A binder for this site has to satisfy several kinds of chemistry at once. The target, a polymerase beta nucleotidyltransferase domain-containing protein from bacteria, presents helices on which leucines sit among acidic and basic side chains, and beside them a polar loop containing a proline. Greasy surface rewards close packing, but every charge nearby asks for a partner of opposite sign, or at least for no neighbor of the same sign. The binder is a nanobody, a single antibody domain that reaches its target mainly through three loops, CDR1, CDR2 and CDR3. The structures and the rankings below are all computed, not measured, so each effect on binding is a prediction.

Residues are numbered sequentially along each chain as shown.

Target sequence: MSDLKQKLQTAAPIVFEQTPVLFAYLYGSHVKGLSHPFSDLDVAIFVEGLDTKACLDLELSLALRIDENLDHVVQSEVRVLNHLPLVVKGRILGEAQLIFSRAEDKRIEFETQVRKAYFDFLPVIHQYQNTYREKALSV

Starting nanobody: QVQLQESGGGLVQPGGSLRLSCAASGTSIRLLTWGWYRQAPGKERELVASINFLGRTTYAESVEGRFTISRDNVKNTLYLQMNSLKPEDTAMYYCRDEGRPSWGQGTQVTVSS

A model of the two together, with the target as the first chain:
Amino acid sequence: MSDLKQKLQTAAPIVFEQTPVLFAYLYGSHVKGLSHPFSDLDVAIFVEGLDTKACLDLELSLALRIDENLDHVVQSEVRVLNHLPLVVKGRILGEAQLIFSRAEDKRIEFETQVRKAYFDFLPVIHQYQNTYREKALSV
Amino acid sequence: QVQLQESGGGLVQPGGSLRLSCAASGTSIRLLTWGWYRQAPGKERELVASINFLGRTTYAESVEGRFTISRDNVKNTLYLQMNSLKPEDTAMYYCRDEGRPSWGQGTQVTVSS
């Protein structure tokens, strides 16, 4: 797992530097040490303003590019972060490891904004979970 | 799957012109950085021309002013316009996604009188 992460970090300039990607993270089971032989390699990217179709095309193209640079030992899944729900962004950033950045000022701004919003939202999530647990117990 | 189809090579006299094409599927000509490379018999592959995702181009010194890289984002196709061809331009020409290690089959360009 750390060997695969190291290989990805070494390949990251080749994969990302000449693309619309501003910064990228590794997350998911490979970061948490929960990977299986068939676990996907989960990569999150932040891009310069692209429409939905361009984002999808980039996600697919970069997944194939990553897999080839890693000799197809895993299958990669690439997700654009830009328009994901706050809860998803917050979860990803909570476990993410940075693997590429060409725009550190924008990365810091993004992470700061998501973390501030996610911490403000956490009490609401906990109230929702507590209401659900209370309903399940009152049955 | 990425599929690249180079075409447009052939036999041409010195001073002539050719236009190479690289039709791509499973990848994006618009969103990524692409290059044309060539390899003459017994020589290393060399970068001939490059176009990045912003549309900026670079050229090998040996072809600058004679060759032009371009793309058609609607057709998802990369081009190399080669003018004022010389015998030393004789080579197998390849298009390549700069972020992938793989190579296609290429298209042969032969400049001979």
């Amino acid at each position: 797992m750390s060997d695969l992460k190291q290989k990805l970090q070494t390949a990251a300039p080749i994969v990302f530097e000449q693309t619309p990607v501003l910064f990228a993270y590794l997350y998911g089971s490979h970061v948490k040490g929960l990977s299986h032989p068939f676990s996907d390699l989960d990569v999150a990217i932040f891009v310069e303003g692209l429409d939905t179709k361009a984002c999808l095309d980039l996600e697919l193209s970069l997944a194939l590019r990553i897999d080839e640079n890693l000799d197809h030992v895993v299958q990669s899944e690439v997700r654009v972060l830009n328009h994901l729900p706050l809860v998803v962004k917050g979860r990803i950033l909570g476990e993410a490891q940075l693997i590429f950045s060409r725009a550190e000022d924008k990365r810091i701004e993004f992470e700061t904004q998501v973390r501030k919003a996610y911490f403000d939202f956490l009490p609401v999530i906990h109230q929702y979970q507590n209401t659900y647990r209370e309903k399940a117990l009152s049955v | 799957q990425v599929q690249l189809q180079e075409s447009g090579g052939g036999l041409v006299q010195p001073g002539g012109s050719l236009r190479l094409s690289c039709a791509a599927s499973g990848t994006s000509i618009r969103l990524l950085t692409w290059g044309w490379y060539r390899q003459a018999p017994g020589k290393e592959r060399e970068l001939v021309a490059s176009i990045n995702f912003l549309g900026r181009t670079t050229y090998a010194e040996s072809v600058e002013g004679r060759f032009t890289i371009s793309r058609d984002n609607v057709k998802n196709t990369l081009y190399l316009q080669m003018n004022s061809l010389k015998p030393e331009d004789t080579a197998m020409y390849y298009c390549r996604d700069e972020g992938r290690p793989s190579w296609g089959q290429g298209t042969q360009v032969t400049v001979s009188s």

In the starting model, CDR1 lays Leu31 on the target's Ala54, Asp57 and Leu58, and Leu32 on its Thr19 and Arg65. In CDR2, Phe53 covers the target loop at Gln18, Thr19 and Pro20. CDR3 supplies most of the polar contacts: Asp97 forms a salt bridge with the target's Arg65, Arg100 forms one with its Glu68, and Gly99 and Ser102 hydrogen-bond to its Asn69 and Glu68. Each variant below is built on the best design so far and compared with it.

The first variant carries G26R, at the start of CDR1. It ranks higher and becomes the best design so far. Gly26 lies at the edge of the interface, only grazing the target's Ser61 and Leu64, and Arg26 grazes the same two residues. The arginine adds length and a positive charge, but the listed contacts do not change, so they leave the gain unexplained.

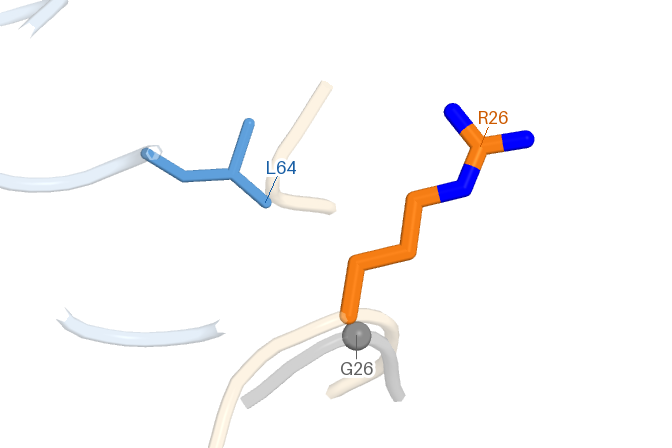
Close-up of G26R, with the old side chain in gray, the new one in orange and the target's Leu64 in blue. Each close-up shows one of several predicted models, with close polar atoms joined by dashes; some don't hold up in repeat predictions, and the text doesn't count them.

The next variant is R30M/P101R, one change in CDR1 and one in CDR3. It ranks far lower, and the model no longer places the binder with confidence. Before the changes, the binder's Arg30 had only a marginal contact with the target's Ala54, while Pro101 packed against its Glu68. The variant takes a positive charge away from one loop and puts one in place of a compact, nonpolar ring in the other. Either change could be responsible, and the pair alone cannot say which. The G26R design stays the best.

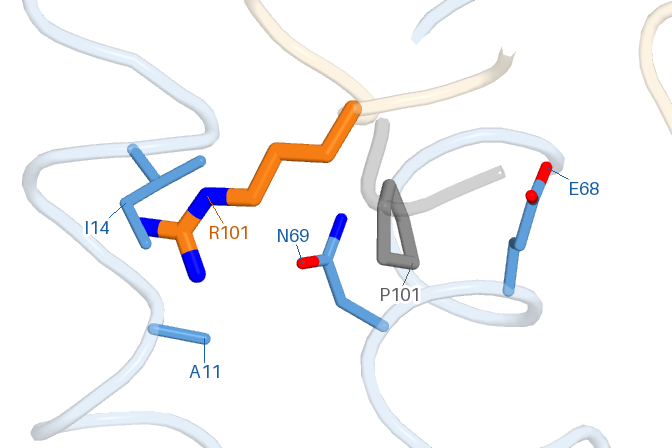
Close-up of P101R, the variant laid onto the earlier design's pose, with the target's Ala11, Ile14, Glu68 and Asn69.

T27D/R30D puts two acidic residues into CDR1. This variant also ranks far lower, again without a trustworthy placement. Thr27 had been lightly touching the target's Ser61, and Arg30 its Ala54. Together the changes make this loop much more negative, which may be what the site tolerates poorly, though the two positions are not separated here. The best design so far is unchanged.

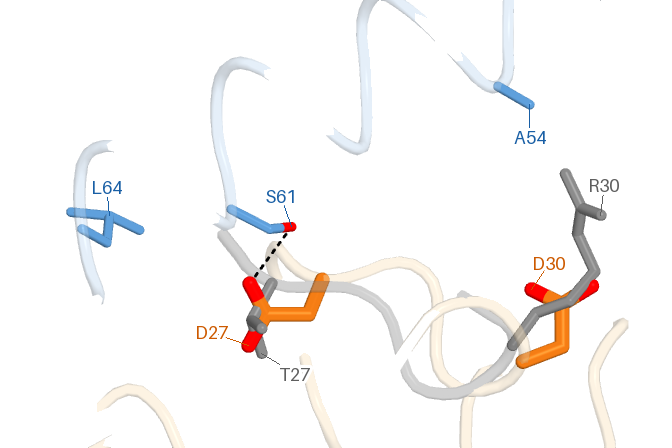
Close-up of T27D and R30D, with the target's Ala54, Ser61 and Leu64.

P101S tests the CDR3 proline by itself. The variant ranks far lower, and the predicted docking falls apart. In the best design so far, Pro101 packs on the target's Glu68. Serine is smaller and polar, so the likely loss is the proline's nonpolar bulk. Because this change stands alone, it shows that position 101 is sensitive in its own right. Pro101 is kept.

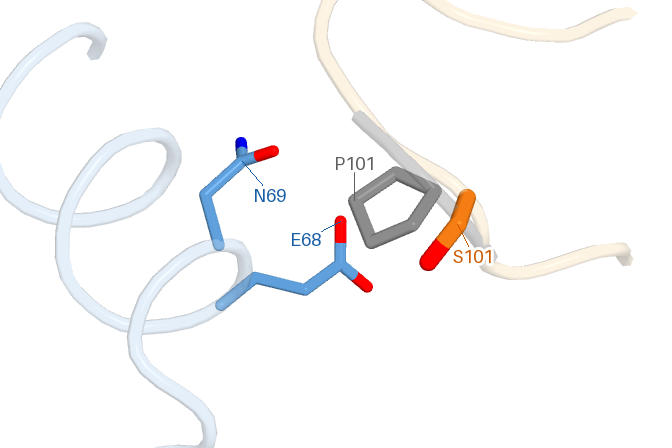
Close-up of P101S, with the target's Glu68 and Asn69.

L32R replaces a CDR1 leucine with arginine. It ranks far lower, with no reliable pose. Leu32 had rested on the target's Thr19 and Arg65. An arginine here would bring a positive charge close to one the target already has, and repulsion between the two is a reasonable explanation. Leu32 remains in the best design.

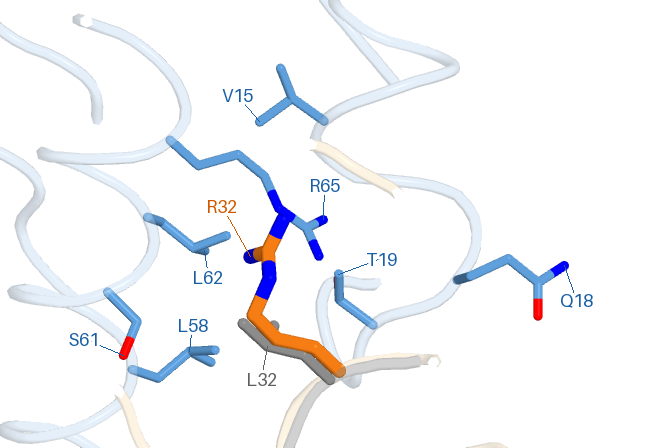
Close-up of L32R, the variant laid onto the earlier design's pose, with the target's Val15, Gln18, Thr19, Leu58, Ser61, Leu62 and Arg65.

L31S/F53I changes two packing residues, one in CDR1 and one in CDR2. The variant ranks far lower, and its interface cannot be modelled confidently. Leu31 had covered the target's Ala54, Asp57 and Leu58, while Phe53 lay over Gln18, Thr19 and Pro20. Serine gives up most of the leucine's nonpolar surface, and isoleucine gives up the aromatic ring. Lost packing probably matters, but the blame cannot be divided between the two. Neither change is carried forward.

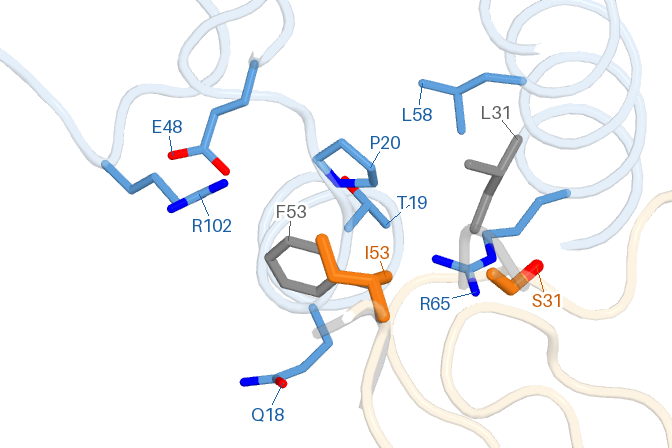
Close-up of F53I and L31S, the variant laid onto the earlier design's pose, with the target's Gln18, Thr19, Pro20, Glu48, Leu58, Arg65 and Arg102.

S102Q lengthens a polar side chain in CDR3. It ranks far lower, and confidence in the pose is lost. Ser102 had been making two kinds of hydrogen bond to the target's Glu68, one from its backbone and one from its side chain. Glutamine can also hydrogen-bond, so polarity alone does not account for the drop; its greater size may disturb a close fit. Ser102 stays.

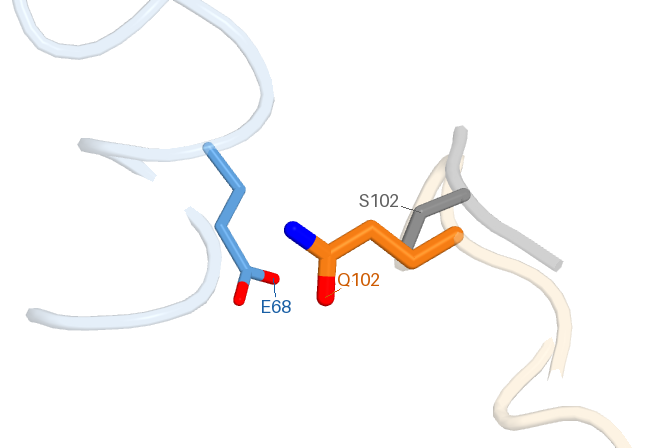
Close-up of S102Q, with the target's Glu68.

F53Y adds a single hydroxyl group to the CDR2 aromatic. This variant ranks far higher and becomes the best design so far. Tyr53 keeps all the packing that Phe53 had on the target's Gln18, Thr19 and Pro20, and it gains a hydrogen bond to the target's Arg102. The simplest inference is that the hydroxyl satisfies a polar neighbor at no cost to the ring's packing. Later variants carry Tyr53 along with Arg26.

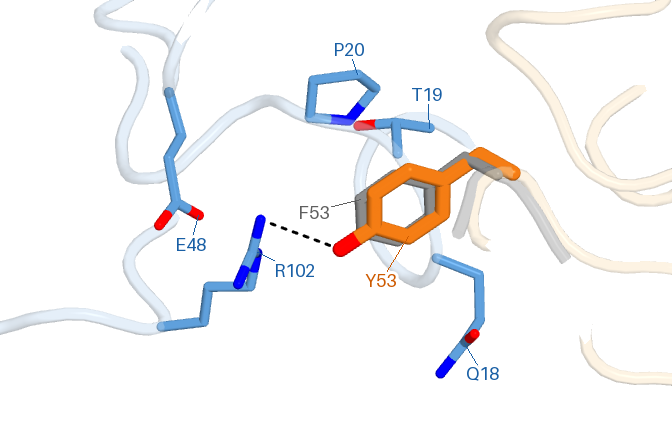
Close-up of F53Y, with the target's Gln18, Thr19, Pro20, Glu48 and Arg102.

S28T/E98L pairs a mild CDR1 change with a loss of charge in CDR3. It ranks about level with the best design so far and is not carried forward. Thr28 still makes the backbone hydrogen bond to the target's Ser61 that Ser28 made, which is unsurprising for a bond that does not use the side chain. Glu98 had brushed the target's Ile14 and Arg65; Leu98 brushes only Ile14. Elsewhere, Ser102 loses its backbone hydrogen bond to Glu68. These small differences bring no clear net effect.

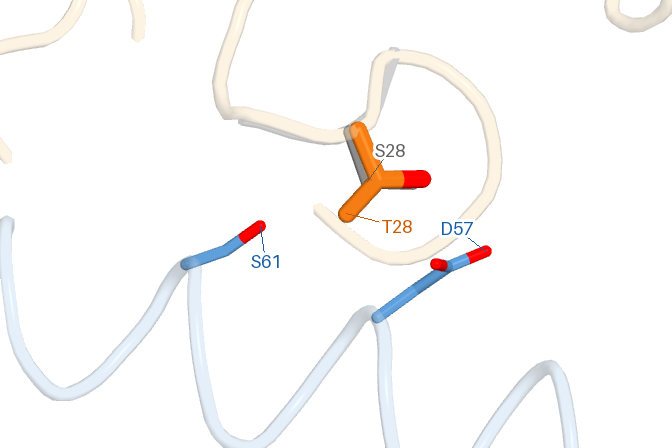
Close-up of S28T, with the target's Asp57 and Ser61.

G99F puts a large aromatic in place of a CDR3 glycine. The variant ranks far lower, and no dependable placement survives. Gly99 had met the target's Asn69 through a backbone hydrogen bond, which needs the loop to come close. A bulky phenylalanine probably does not fit in that space. Gly99 is retained.

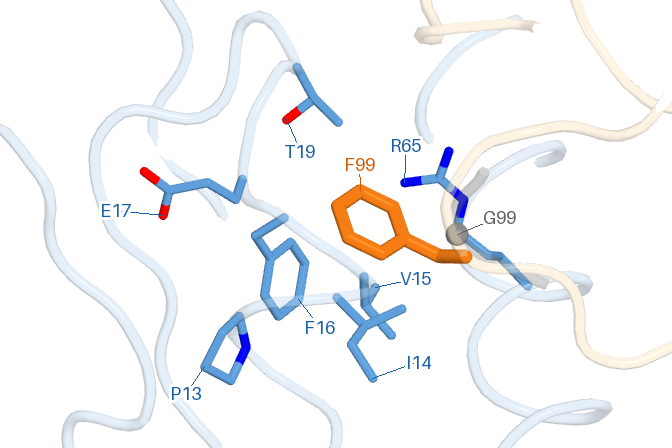
Close-up of G99F, the variant laid onto the earlier design's pose, with the target's Pro13, Ile14, Val15, Phe16, Glu17, Thr19 and Arg65.

Y53R/E98N changes CDR2 and CDR3 together. It ranks far lower, with the binding pose no longer predicted confidently. Tyr53 had packed on the target's Gln18, Thr19 and Pro20 and hydrogen-bonded to Arg102, whereas Glu98 made only slight contacts with Ile14 and Arg65. Arginine lacks the aromatic ring, so position 53 is the likelier source of trouble, but E98N was not tried alone. The best design so far keeps both original residues.

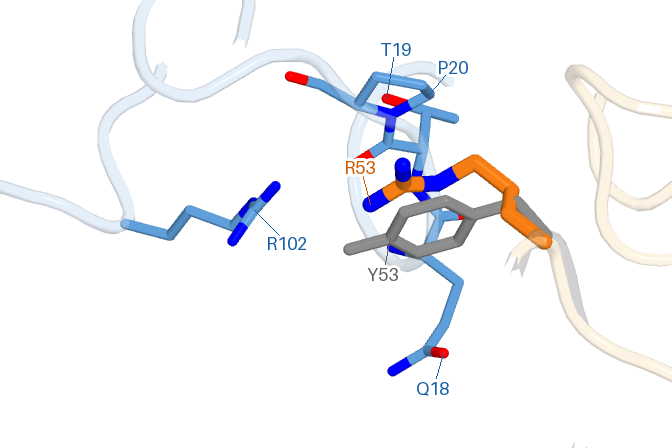
Close-up of Y53R, the variant laid onto the earlier design's pose, with the target's Gln18, Thr19, Pro20 and Arg102.

R26N/D97T reverses the charge gained in CDR1 and removes one from CDR3. This variant ranks far lower, and the modelled interface is not credible. Arg26 had only grazed Ser61 and Leu64, while Asp97 held a salt bridge with the target's Arg65. Threonine has no charge and cannot replace that bridge, which makes it the natural suspect, although the pair does not prove it. Arg26 and Asp97 stay in place.

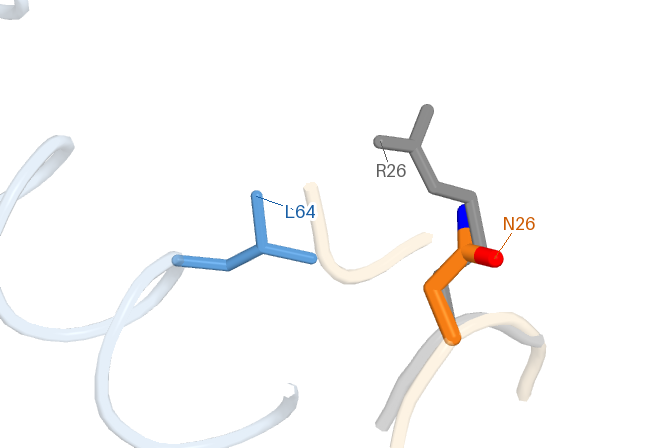
Close-up of R26N, the variant laid onto the earlier design's pose, with the target's Leu64.

D97I/P101G alters two CDR3 positions. It ranks far lower, once more with no firm placement. Asp97 had been paired with the target's Arg65, and Pro101 had packed on Glu68 and Asn69. Isoleucine cannot form the salt bridge, and glycine has no side chain to pack. Position 101 has already proved sensitive by itself, so this variant says little new about 97. Nothing is carried forward.

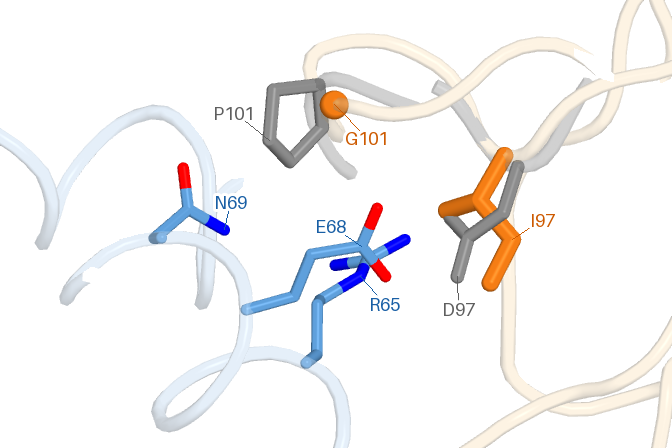
Close-up of P101G and D97I, the variant laid onto the earlier design's pose, with the target's Arg65, Glu68 and Asn69.

T33A trims a CDR1 side chain. The variant ranks about the same as the best design so far, which therefore stands. Thr33 had packed on the target's Gln18 and used its side chain to hydrogen-bond to that residue's backbone. Ala33 keeps the packing and loses the bond, and Ser28's backbone hydrogen bond to Ser61 disappears as well. The level ranking suggests that the threonine's hydrogen bond contributes little to predicted binding.

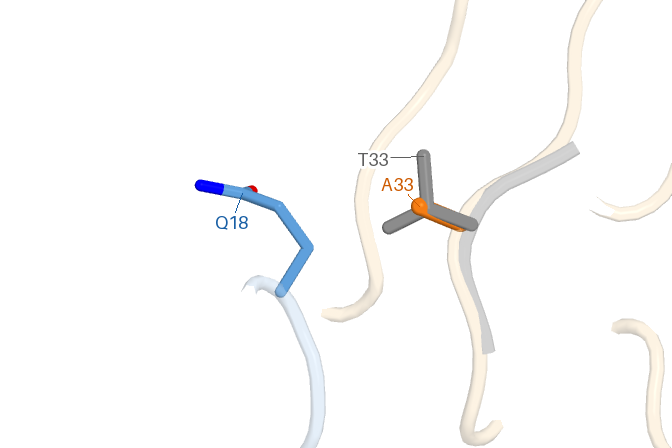
Close-up of T33A, with the target's Gln18.

D97N is a nearly size-neutral change in CDR3. It ranks far lower, and the pose loses its confidence. Asp97 had formed the salt bridge with the target's Arg65. Asparagine is similar in shape and still polar but carries no charge, so the negative charge itself appears to be what matters. Here position 97 is tested alone, which strengthens the suspicion raised by the two earlier pairs. Asp97 is kept.

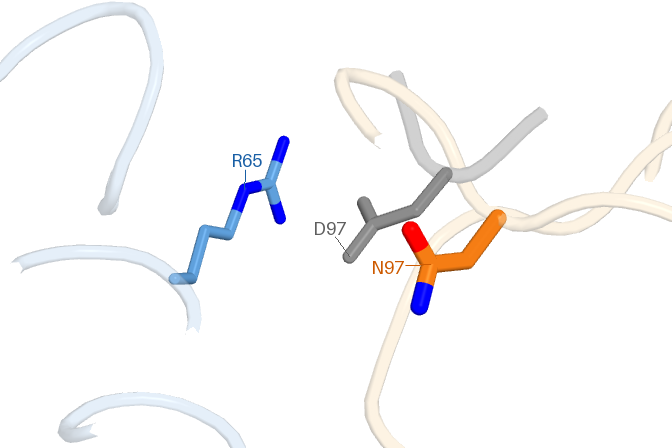
Close-up of D97N, with the target's Arg65.

T33H/E98L combines a larger CDR1 side chain with an uncharged CDR3 one. It ranks higher and becomes the best design so far. His33 still packs on the target's Gln18, without the hydrogen bond Thr33 made, and Leu98 keeps the same faint contacts with Ile14 and Arg65. The visible gain is elsewhere: Tyr53 now also packs on and hydrogen-bonds to the target's Glu48. That may explain the improvement, but the contacts do not show which of the two changes brings it about.

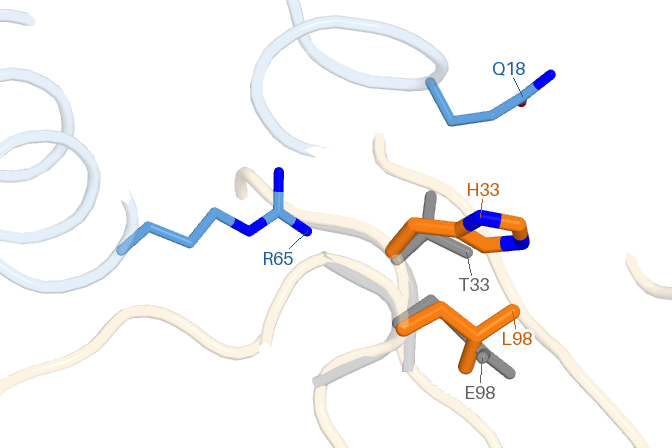
Close-up of T33H and E98L, with the target's Gln18 and Arg65.

Y53K returns to the CDR2 aromatic. The variant ranks far lower, and the predicted complex is no longer reliable. Tyr53 had packed on the target's Gln18, Thr19, Pro20 and Glu48 and hydrogen-bonded to Glu48 and Arg102. Lysine could in principle attract Glu48, but it has no aromatic ring to cover the loop, and that loss is the likely problem. Tyr53 stays.

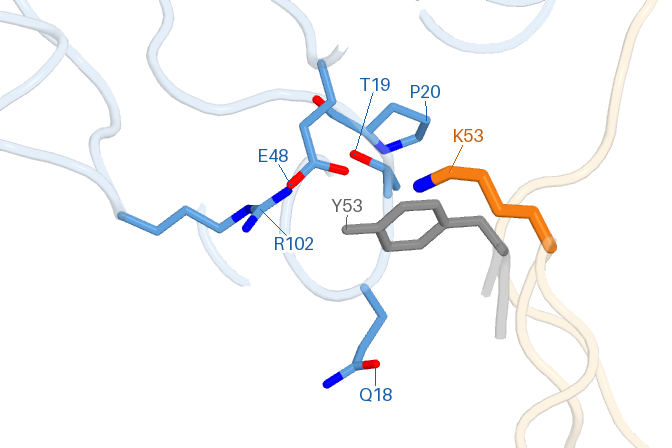
Close-up of Y53K, the variant laid onto the earlier design's pose, with the target's Gln18, Thr19, Pro20, Glu48 and Arg102.

T27K places a positive charge in CDR1. It ranks lower, though its pose can still be read. Thr27 had touched the target's Ser61 lightly; Lys27 lightly touches Asp57 instead, with no salt bridge seen. Arg100 gains packing on the target's Leu64, but Ser28 loses its backbone hydrogen bond to Ser61 and Tyr53 loses its packing on Glu48. The losses plausibly outweigh the gain. Thr27 is kept.

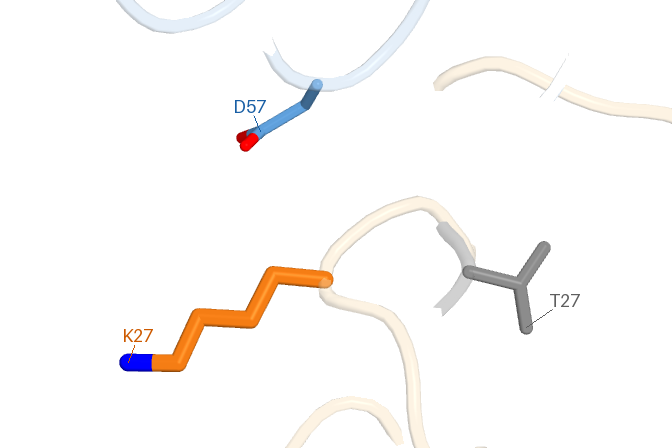
Close-up of T27K, the old binder laid onto the new pose, with the target's Asp57.

The overall best is therefore the T33H/E98L variant, which also carries G26R and F53Y. It ranks far higher than the starting design, and its interface is predicted with confidence.

Best design: QVQLQESGGGLVQPGGSLRLSCAASRTSIRLLHWGWYRQAPGKERELVASINYLGRTTYAESVEGRFTISRDNVKNTLYLQMNSLKPEDTAMYYCRDLGRPSWGQGTQVTVSS

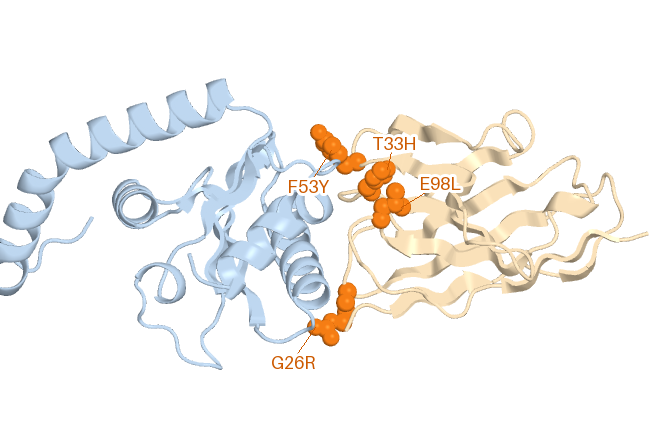
The whole final complex, with the target in pale blue, the binder in pale orange and the side chains that differ from the start as orange spheres.

What does this target want from a binder? The predictions most clearly favor a tyrosine at position 53, whose ring covers the target's Gln18, Thr19 and Pro20 while its hydroxyl group meets polar neighbors. Phenylalanine serves less well, and lysine fails there even as a lone change. Position 97 needs a negative charge to face the target's Arg65; asparagine, its close neutral relative, is not enough. Position 101 favors proline, position 102 a small serine beside Glu68, and position 99 a glycine that lets the backbone reach Asn69.

In CDR1, position 32 calls for a nonpolar side chain and not a positive one near Arg65. Leucine at 31 probably matters for similar packing reasons, but it was changed only together with position 53. Position 27 is better left as threonine than made lysine, and the case against aspartate there, like the case for keeping Arg30, rests on paired changes. Arginine at 26 helps for reasons the contacts do not reveal. Positions 33 and 98 are more forgiving: alanine at 33 is neutral, and histidine there with leucine at 98 is favored as a pair. Arg100, which bridges to Glu68, was never varied, so its importance is only presumed. Above all, the predictions advise against giving up the aromatic at 53, the charge at 97 or the compact residues at 99, 101 and 102.